Designing a nanobody against a DUF1902 domain-containing protein

The surface this nanobody covers is a mixture of strand, helix and loop, where exposed hydrophobic side chains lie among polar and charged ones. It belongs to a DUF1902 domain-containing protein from Nitrospirota. All structures and outcomes here are computed, and none has been checked by experiment.

Target sequence: MDDKNYLFAIRHRDGGVTLYIDEAYAQERGADMSKLVKIEIPKDLFINGTVQQVREYVANYLEALETGSAKG

Starting nanobody, 126 residues: QVQLQESGGGLVQAGGSLRLSCAASGSIPGRILMGWYRQAPGKEREFVAGIFSNGNLYYADSVKGRFTISRDNAKNTVYLQMNSLKPEDTAVYYCAVRQIDDDYDSSRYNKLISYWGQGTQVTVSS

Here is the predicted structure of the unmutated complex.
Amino acid sequence: MDDKNYLFAIRHRDGGVTLYIDEAYAQERGADMSKLVKIEIPKDLFINGTVQQVREYVANYLEALETGSAKG
Amino acid sequence: QVQLQESGGGLVQAGGSLRLSCAASGSIPGRILMGWYRQAPGKEREFVAGIFSNGNLYYADSVKGRFTISRDNAKNTVYLQMNSLKPEDTAVYYCAVRQIDDDYDSSRYNKLISYWGQGTQVTVSS
Repeated sequence: MDDKNYLFAIRHRDGGVTLYIDEAYAQERGADMSKLVKIEIPKDLFINGTVQQVREYVANYLEALETGSAKG
Repeated sequence: QVQLQESGGGLVQAGGSLRLSCAASGSIPGRILMGWYRQAPGKEREFVAGIFSNGNLYYADSVKGRFTISRDNAKNTVYLQMNSLKPEDTAVYYCAVRQIDDDYDSSRYNKLISYWGQGTQVTVSS
């Protein structure tokens, strides 16, 4: 059994982030599936994290991906 | 909006068993976690057991091997089977749902939100 937990996210041009629990949910909500990023979320953050903590973690993750790509 | 209905708490002797139930009503397509937390007098609320949207089960170390969480997907209901109960399990047990909610003003932004039941008292006598 996979012991990891994931959320999916899209970063928008205005800097905002939309979260989804899985790909089926994102598709149902009309997300651009080509922009969807799968993000592993630490268990403790899932269980006890505030909304702001989860969103901040995701935003930082996505920013790090883009910064790494820009260097690359 | 999510409504939670809890049942199954009570008084039991040490070594006994109880089964808690929590039924969720409303839409839950954005649900991340459904499960149980507890709060003993003078202590902070702590996680007990939960089921994540991908089906993974998590337990606090203090209850592993004694408590079993399960779900009836057709009823949006979770159960907590509590065996080998100890006096230190005495607490108010809260059902909780954590989910992504589309209630923000902007369709591009949603939020993680927690809904809580009213709590059910579990008392374990020695």

Residues are numbered sequentially along each chain, not by an antibody scheme. Mutations are always in the nanobody, and each round is compared with the working design, the best so far.

Round 1. The mutations are S53Y in CDR2 and D102Y in CDR3. The starting design has no reliable binding mode, so the old residues have no assignable contacts. Predicted affinity rises, and both are kept. Tyr53 rests against target Ile21 and hydrogen-bonds to the target's Tyr6 backbone. Tyr102 lies against target Tyr20 and Tyr25 and hydrogen-bonds to the Ile21 backbone. Tyrosine probably suits this surface because it combines a broad ring with a polar group.

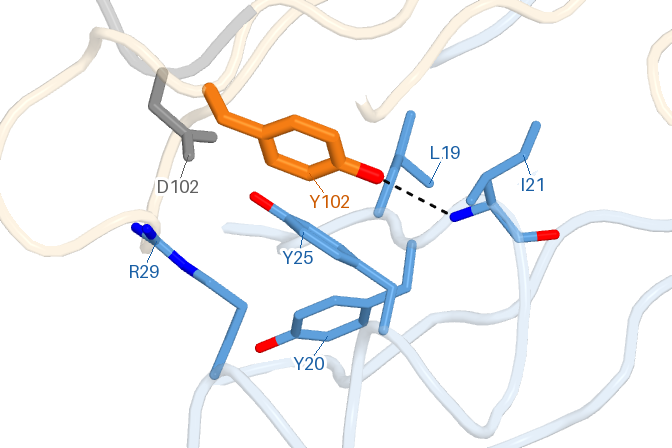
D102Y near target Tyr20, Ile21 and Tyr25, with the old side chain gray, the new one orange and target residues blue. Here and below, any dashes link polar atoms that lie close in one sampled model; the text follows the consensus of the predictions, so the two can differ.

Round 2. Y53F and Y102W alter both new tyrosines, while N54I replaces an asparagine that hydrogen-bonds to target Asn5 and the Lys4 backbone. Predicted affinity falls sharply, and the set is discarded. No dependable complex remains. Removing polar groups from two adjacent CDR2 residues may be responsible, as may the bulk of tryptophan.

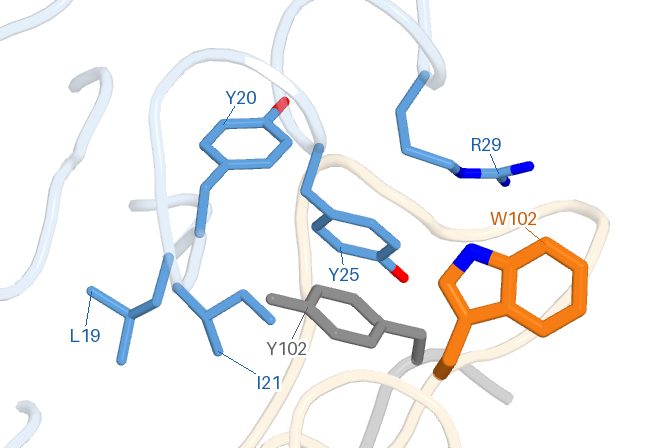
Y102W beside target Tyr20, Tyr25 and Arg29.

Round 3. G30N changes a CDR1 glycine that grazes target Ile21. In CDR3, I100L changes a residue touching target Leu19, Tyr20 and Ile21, and L112I one touching Val54. All three join the working design as predicted affinity rises. Asn30 meets target Ile21 and hydrogen-bonds to Tyr25, Ile112 adds Val51, and Leu100 gives up Ile21. Nanobody Tyr102 trades its backbone hydrogen bond for contact with target Arg29. A side chain where glycine had none plausibly helps, though the credit cannot be divided.

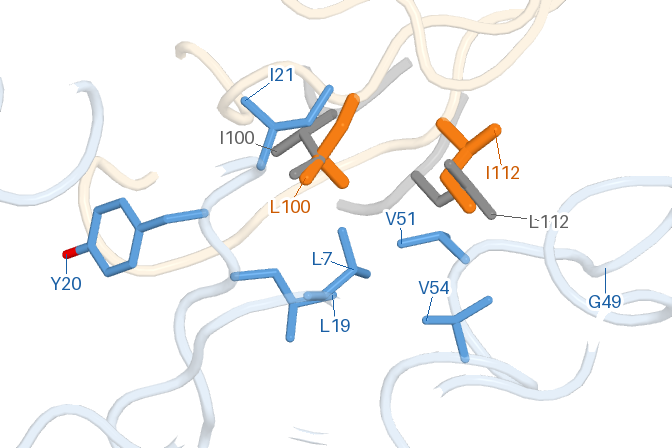
I100L and L112I among target Leu19, Tyr20, Ile21, Val51 and Val54.

Round 4. L33F enlarges a CDR1 residue touching target Ile47, and Y53F removes the hydroxyl from a residue touching Tyr6, Ile21 and Phe46. Y102N replaces the ring lying against target Thr18, Tyr20, Tyr25 and Arg29. The result is a steep fall in predicted affinity, and nothing is kept. The nanobody has no settled placement, perhaps partly because asparagine is too small to cover that patch.

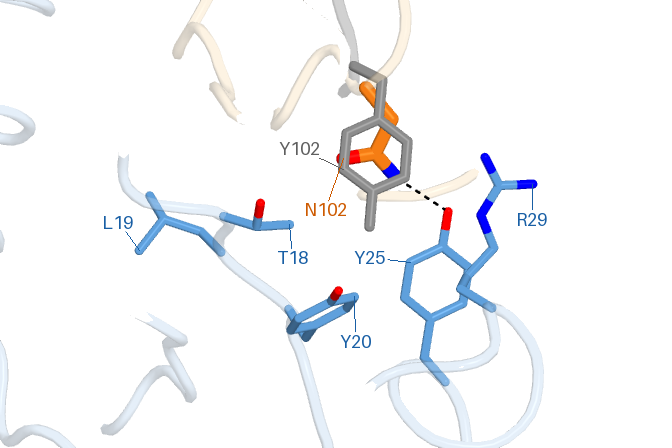
Y102N near target Thr18, Tyr20, Tyr25 and Arg29.

Round 5. R98V replaces a CDR3 arginine that hydrogen-bonds to the backbone of target Phe46, Ile47 and Gly49. L100E replaces the leucine against target Leu19 and Tyr20. Predicted affinity falls a long way, so both are dropped. The binding mode becomes uncertain. Valine's side chain cannot donate hydrogen bonds and glutamate brings charge to a hydrophobic patch, so either could be the cause.

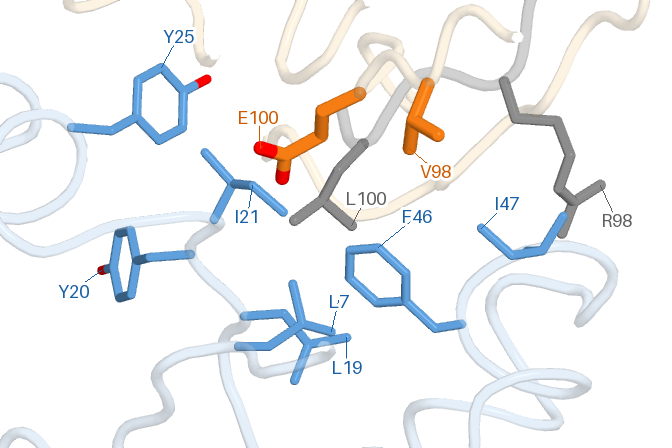
R98V and L100E with target Leu19, Tyr20, Phe46 and Ile47.

Round 6. Y53F returns, now with Y102V and Y58W. The old Tyr58, in CDR2, touches target Lys43 and hydrogen-bonds to Asn5 and the Asp3 backbone. Predicted affinity falls, and the working design stands. Phe53 and Trp58 keep their nonpolar contacts but lose their hydrogen bonds, while Val102 reaches only target Tyr25. The cost probably reflects both lost polar bonds and a smaller covered surface.

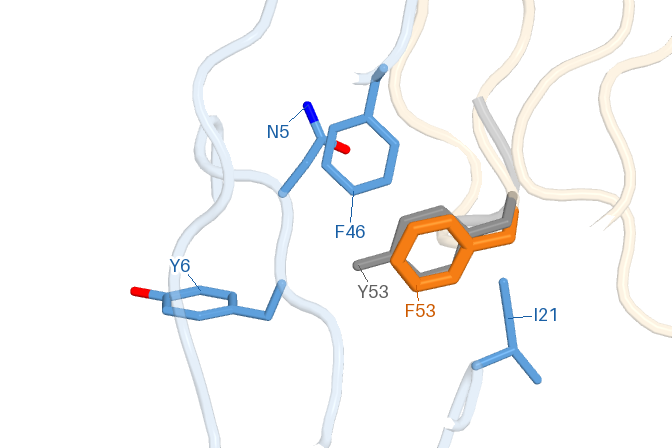
Y53F near target Tyr6, Ile21 and Phe46.

Round 7. I32Q alters a CDR1 contact with target Phe46, Y53L replaces the ring against Ile21 and Phe46, and Y109R alters a CDR3 contact with Arg55. With a large fall in predicted affinity, all are rejected. No convincing complex forms. Glutamine may suit the target's phenylalanine poorly, and the new arginine may repel target Arg55.

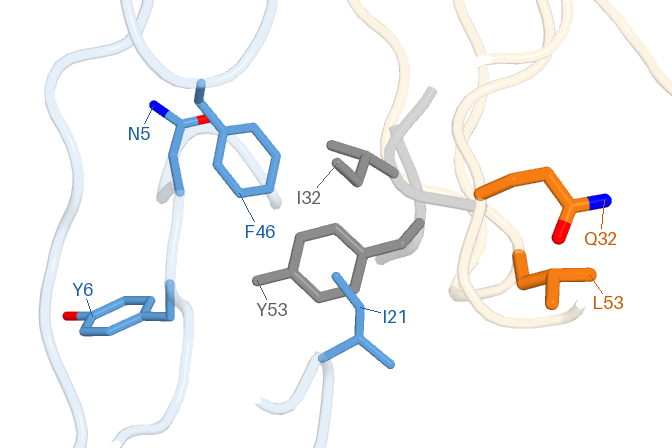
Y53L and I32Q around target Ile21 and Phe46.

Round 8. F52L shrinks a CDR2 residue touching target Asn5, Lys43, Phe46 and Ile47, and Y53R replaces its neighbour. R108S removes a CDR3 arginine that lies against target His12 and forms a salt bridge with Asp14. Predicted affinity falls, and none is retained. Leu52 only brushes its partners, and Ser108 makes no lasting contact. Arg53 pairs with target Asp22 but loses Tyr6 and Phe46. The new salt bridge apparently cannot offset the combined losses.

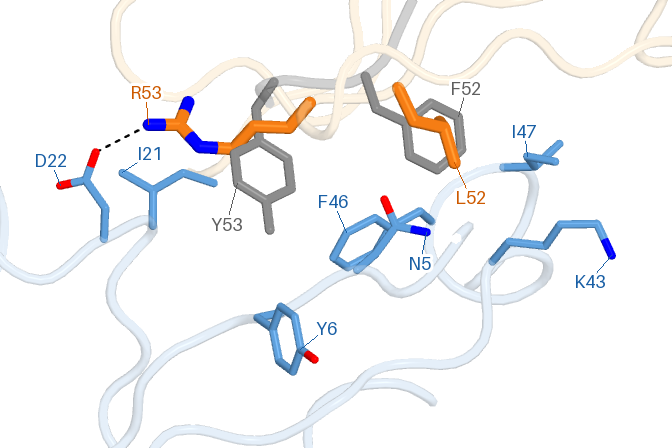
F52L and Y53R near target Ile21, Asp22, Phe46 and Ile47.

Round 9. F52L is tried again, with I32L beside target Phe46 and S107P at a CDR3 position lacking any stable contact. This time predicted affinity rises, and all three are carried forward. Leu32 reaches target Ile21 as well as Phe46, Leu52 holds Asn5 and Phe46, and Pro107 still has no partner. Proline may stiffen the loop. Leucine is evidently acceptable at 52, which points to the other mutations in round 8.

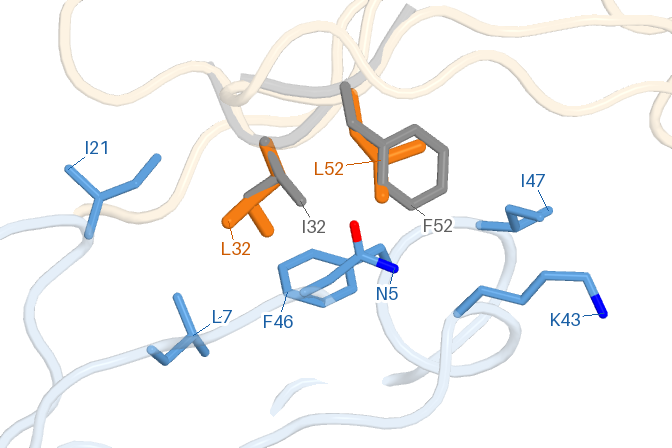
F52L and I32L beside target Asn5, Ile21 and Phe46.

Round 10. Y53N and Y102M replace the rings against target Ile21 and Tyr20, respectively, and I112K replaces the isoleucine on target Val51. Predicted affinity falls heavily, leaving the working design in place. The complex is no longer well defined, plausibly because two aromatic contacts disappear while a charge arrives beside valine.

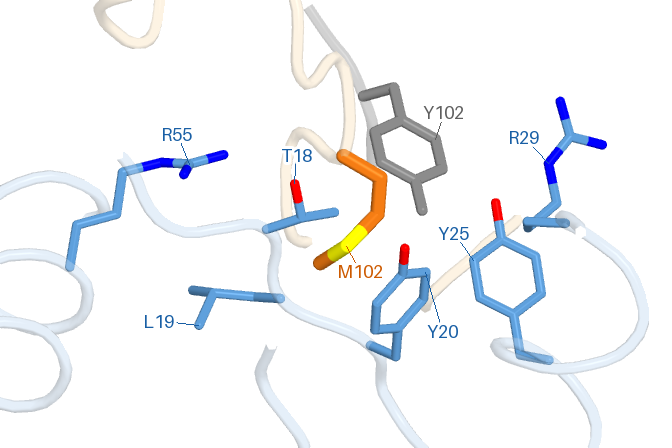
Y102M near target Tyr20, Tyr25 and Arg29.

Round 11. R31Y changes a CDR1 residue that skims target Ile21. R98Y removes the arginine bonded to the target's Phe46 and Gly49 backbone, and R108L the one paired with Asp14. The fall in predicted affinity is large, and the set is abandoned. Tyr31 remains marginal, and Leu108 keeps target His12 but loses the salt bridge. Tyr98 makes none of arginine's hydrogen bonds, a likely source of the loss given round 5.

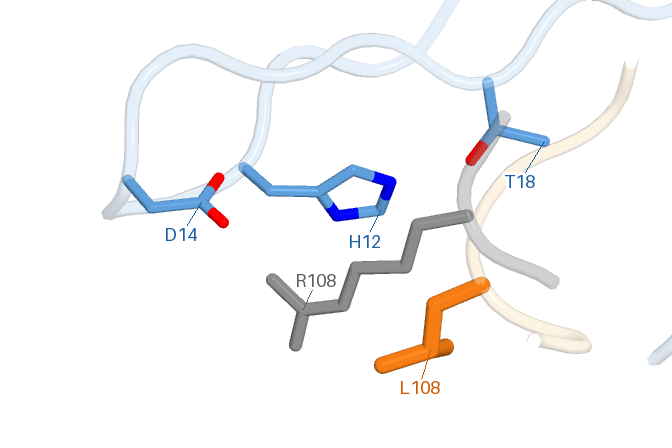
R108L beside target His12, Asp14 and Thr18.

Round 12. R98H and Y102Q revisit the residues facing the target's Phe46 backbone and Tyr20 patch, while K111W enlarges a CDR3 residue at the edge of target Val51. Predicted affinity falls, so none is adopted. Trp111 settles against Val51, but His98 and Gln102 make only glancing contacts. Histidine probably lacks arginine's reach, and glutamine lacks tyrosine's broad face.

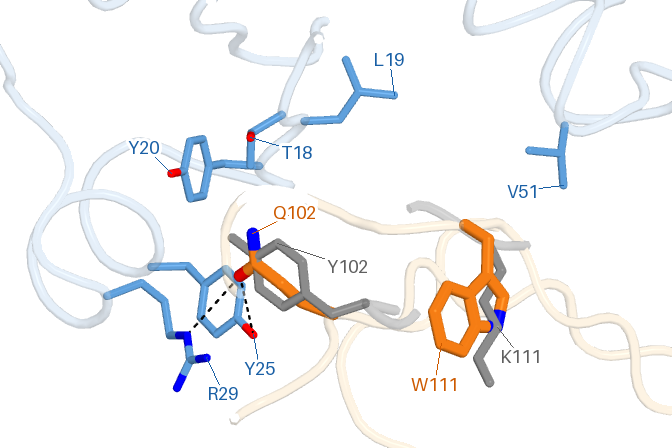
Y102Q and K111W near target Tyr20, Tyr25 and Val51.

Round 13. Y53D puts an acid at the contact with target Ile21 and Phe46. N56S shortens a CDR2 residue hydrogen-bonded to target Lys4 and Asn5, and R108K changes the partner of Asp14. Predicted affinity falls steeply, and all are set aside. Lys108 preserves the salt bridge, but Asp53 disengages, and nanobody positions 54 and 56 lose their hydrogen bonds. The damage therefore seems to lie in CDR2.

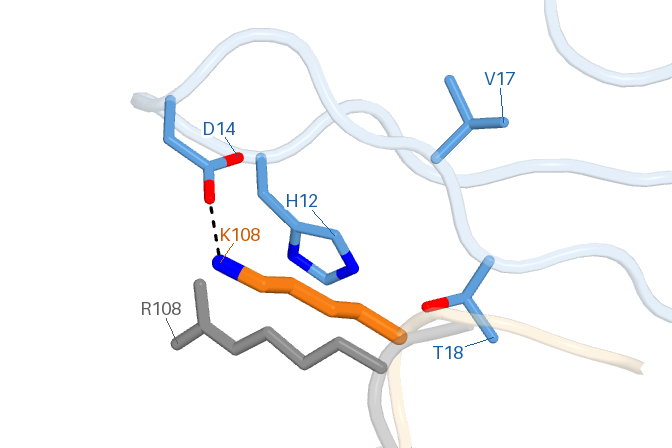
R108K beside target His12 and Asp14.

Round 14. R31I changes the residue skimming target Ile21, L33I the one touching Ile47, and L57P a CDR2 residue with no regular partner. Predicted affinity rises, and the three are retained. Their own contacts stay much the same and do not explain the gain. Nearby, nanobody Leu52 picks up target Lys43, and Tyr53 exchanges Tyr6 and Phe46 for a hydrogen bond to Asp22, suggesting a shift in the loops.

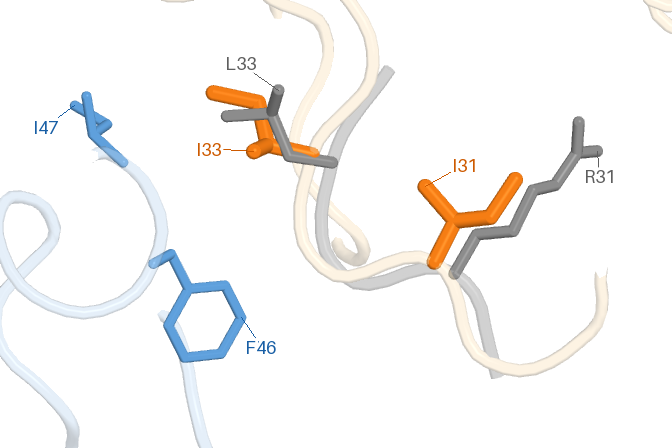
L33I and R31I, with target Phe46 and Ile47.

Round 15. P29Y replaces a CDR1 proline with no persistent contact, and Y58A trims a ring touching target Lys43 and Ile47. Both enter the working design, since predicted affinity rises. Tyr29 only brushes target Tyr25, Ala58 is almost clear of the target, and nanobody Tyr102 gains a hydrogen bond to the target's Leu19 backbone. The benefit may be indirect, and the ring at 58 appears dispensable.

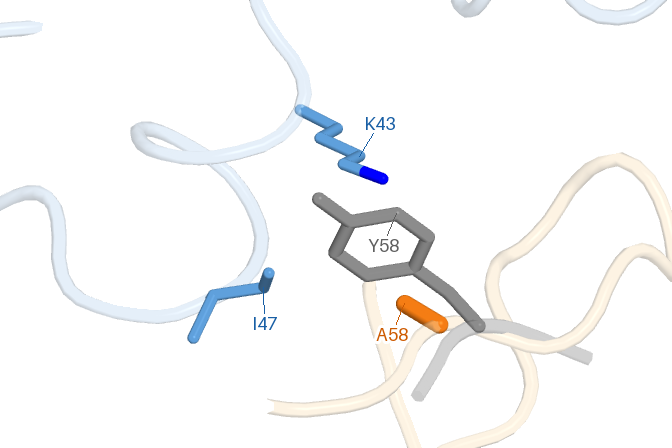
Y58A near target Lys43 and Ile47.

Round 16. R108Y replaces the arginine touching target His12 and Asp14, and K111R changes the lysine bordering Val51. Predicted affinity is essentially unchanged, so the working design stays. Tyr108 keeps His12 without the salt bridge, Arg111 remains peripheral, and the nanobody's Pro107 backbone bonds to target Thr18. The salt bridge thus seems replaceable, despite the losses in rounds 8 and 11.

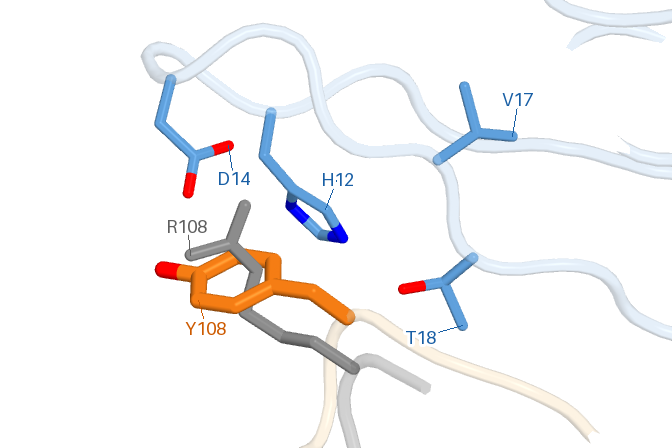
R108Y beside target His12, Asp14 and Thr18.

The best design carries the mutations of rounds 1, 3, 9, 14 and 15. Its modelled interface is well defined, and its predicted affinity is far above that of the start.

Final nanobody: QVQLQESGGGLVQAGGSLRLSCAASGSIYNILIMGWYRQAPGKEREFVAGILYNGNPAYADSVKGRFTISRDNAKNTVYLQMNSLKPEDTAVYYCAVRQLDYDYDSPRYNKIISYWGQGTQVTVSS

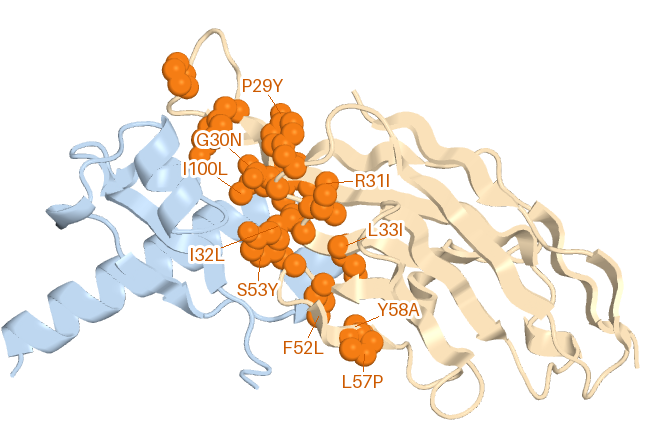
The final complex, with the target pale blue, the nanobody pale orange and side chains that differ from the start as orange spheres.

Against this target, the predictions favor three main anchors: nanobody Tyr53 against target Ile21 and Asp22, Tyr102 across Tyr20, Tyr25 and Arg29, and Arg98 donating hydrogen bonds to the target backbone from Leu45 to Gly49. Every variant replacing one of them fares worse, though always alongside other mutations.

Around these, the predictions favor medium-sized aliphatic side chains: nanobody positions 32, 33 and 52 on target Phe46 and Ile47, position 100 on Leu19 and Ile21, and position 112 on Val51. Nanobody asparagines suit the polar edges, with 54 and 56 bonding to target Asp3, Lys4 and Asn5, and 30 meeting Tyr25. Position 108 accepts arginine or tyrosine against target His12, and 58 can be small. The changes to avoid are those that put charged or polar groups at the aliphatic contacts, strip hydrogen bonds from positions 53, 54 and 56, or replace an anchor, even with a close chemical relative.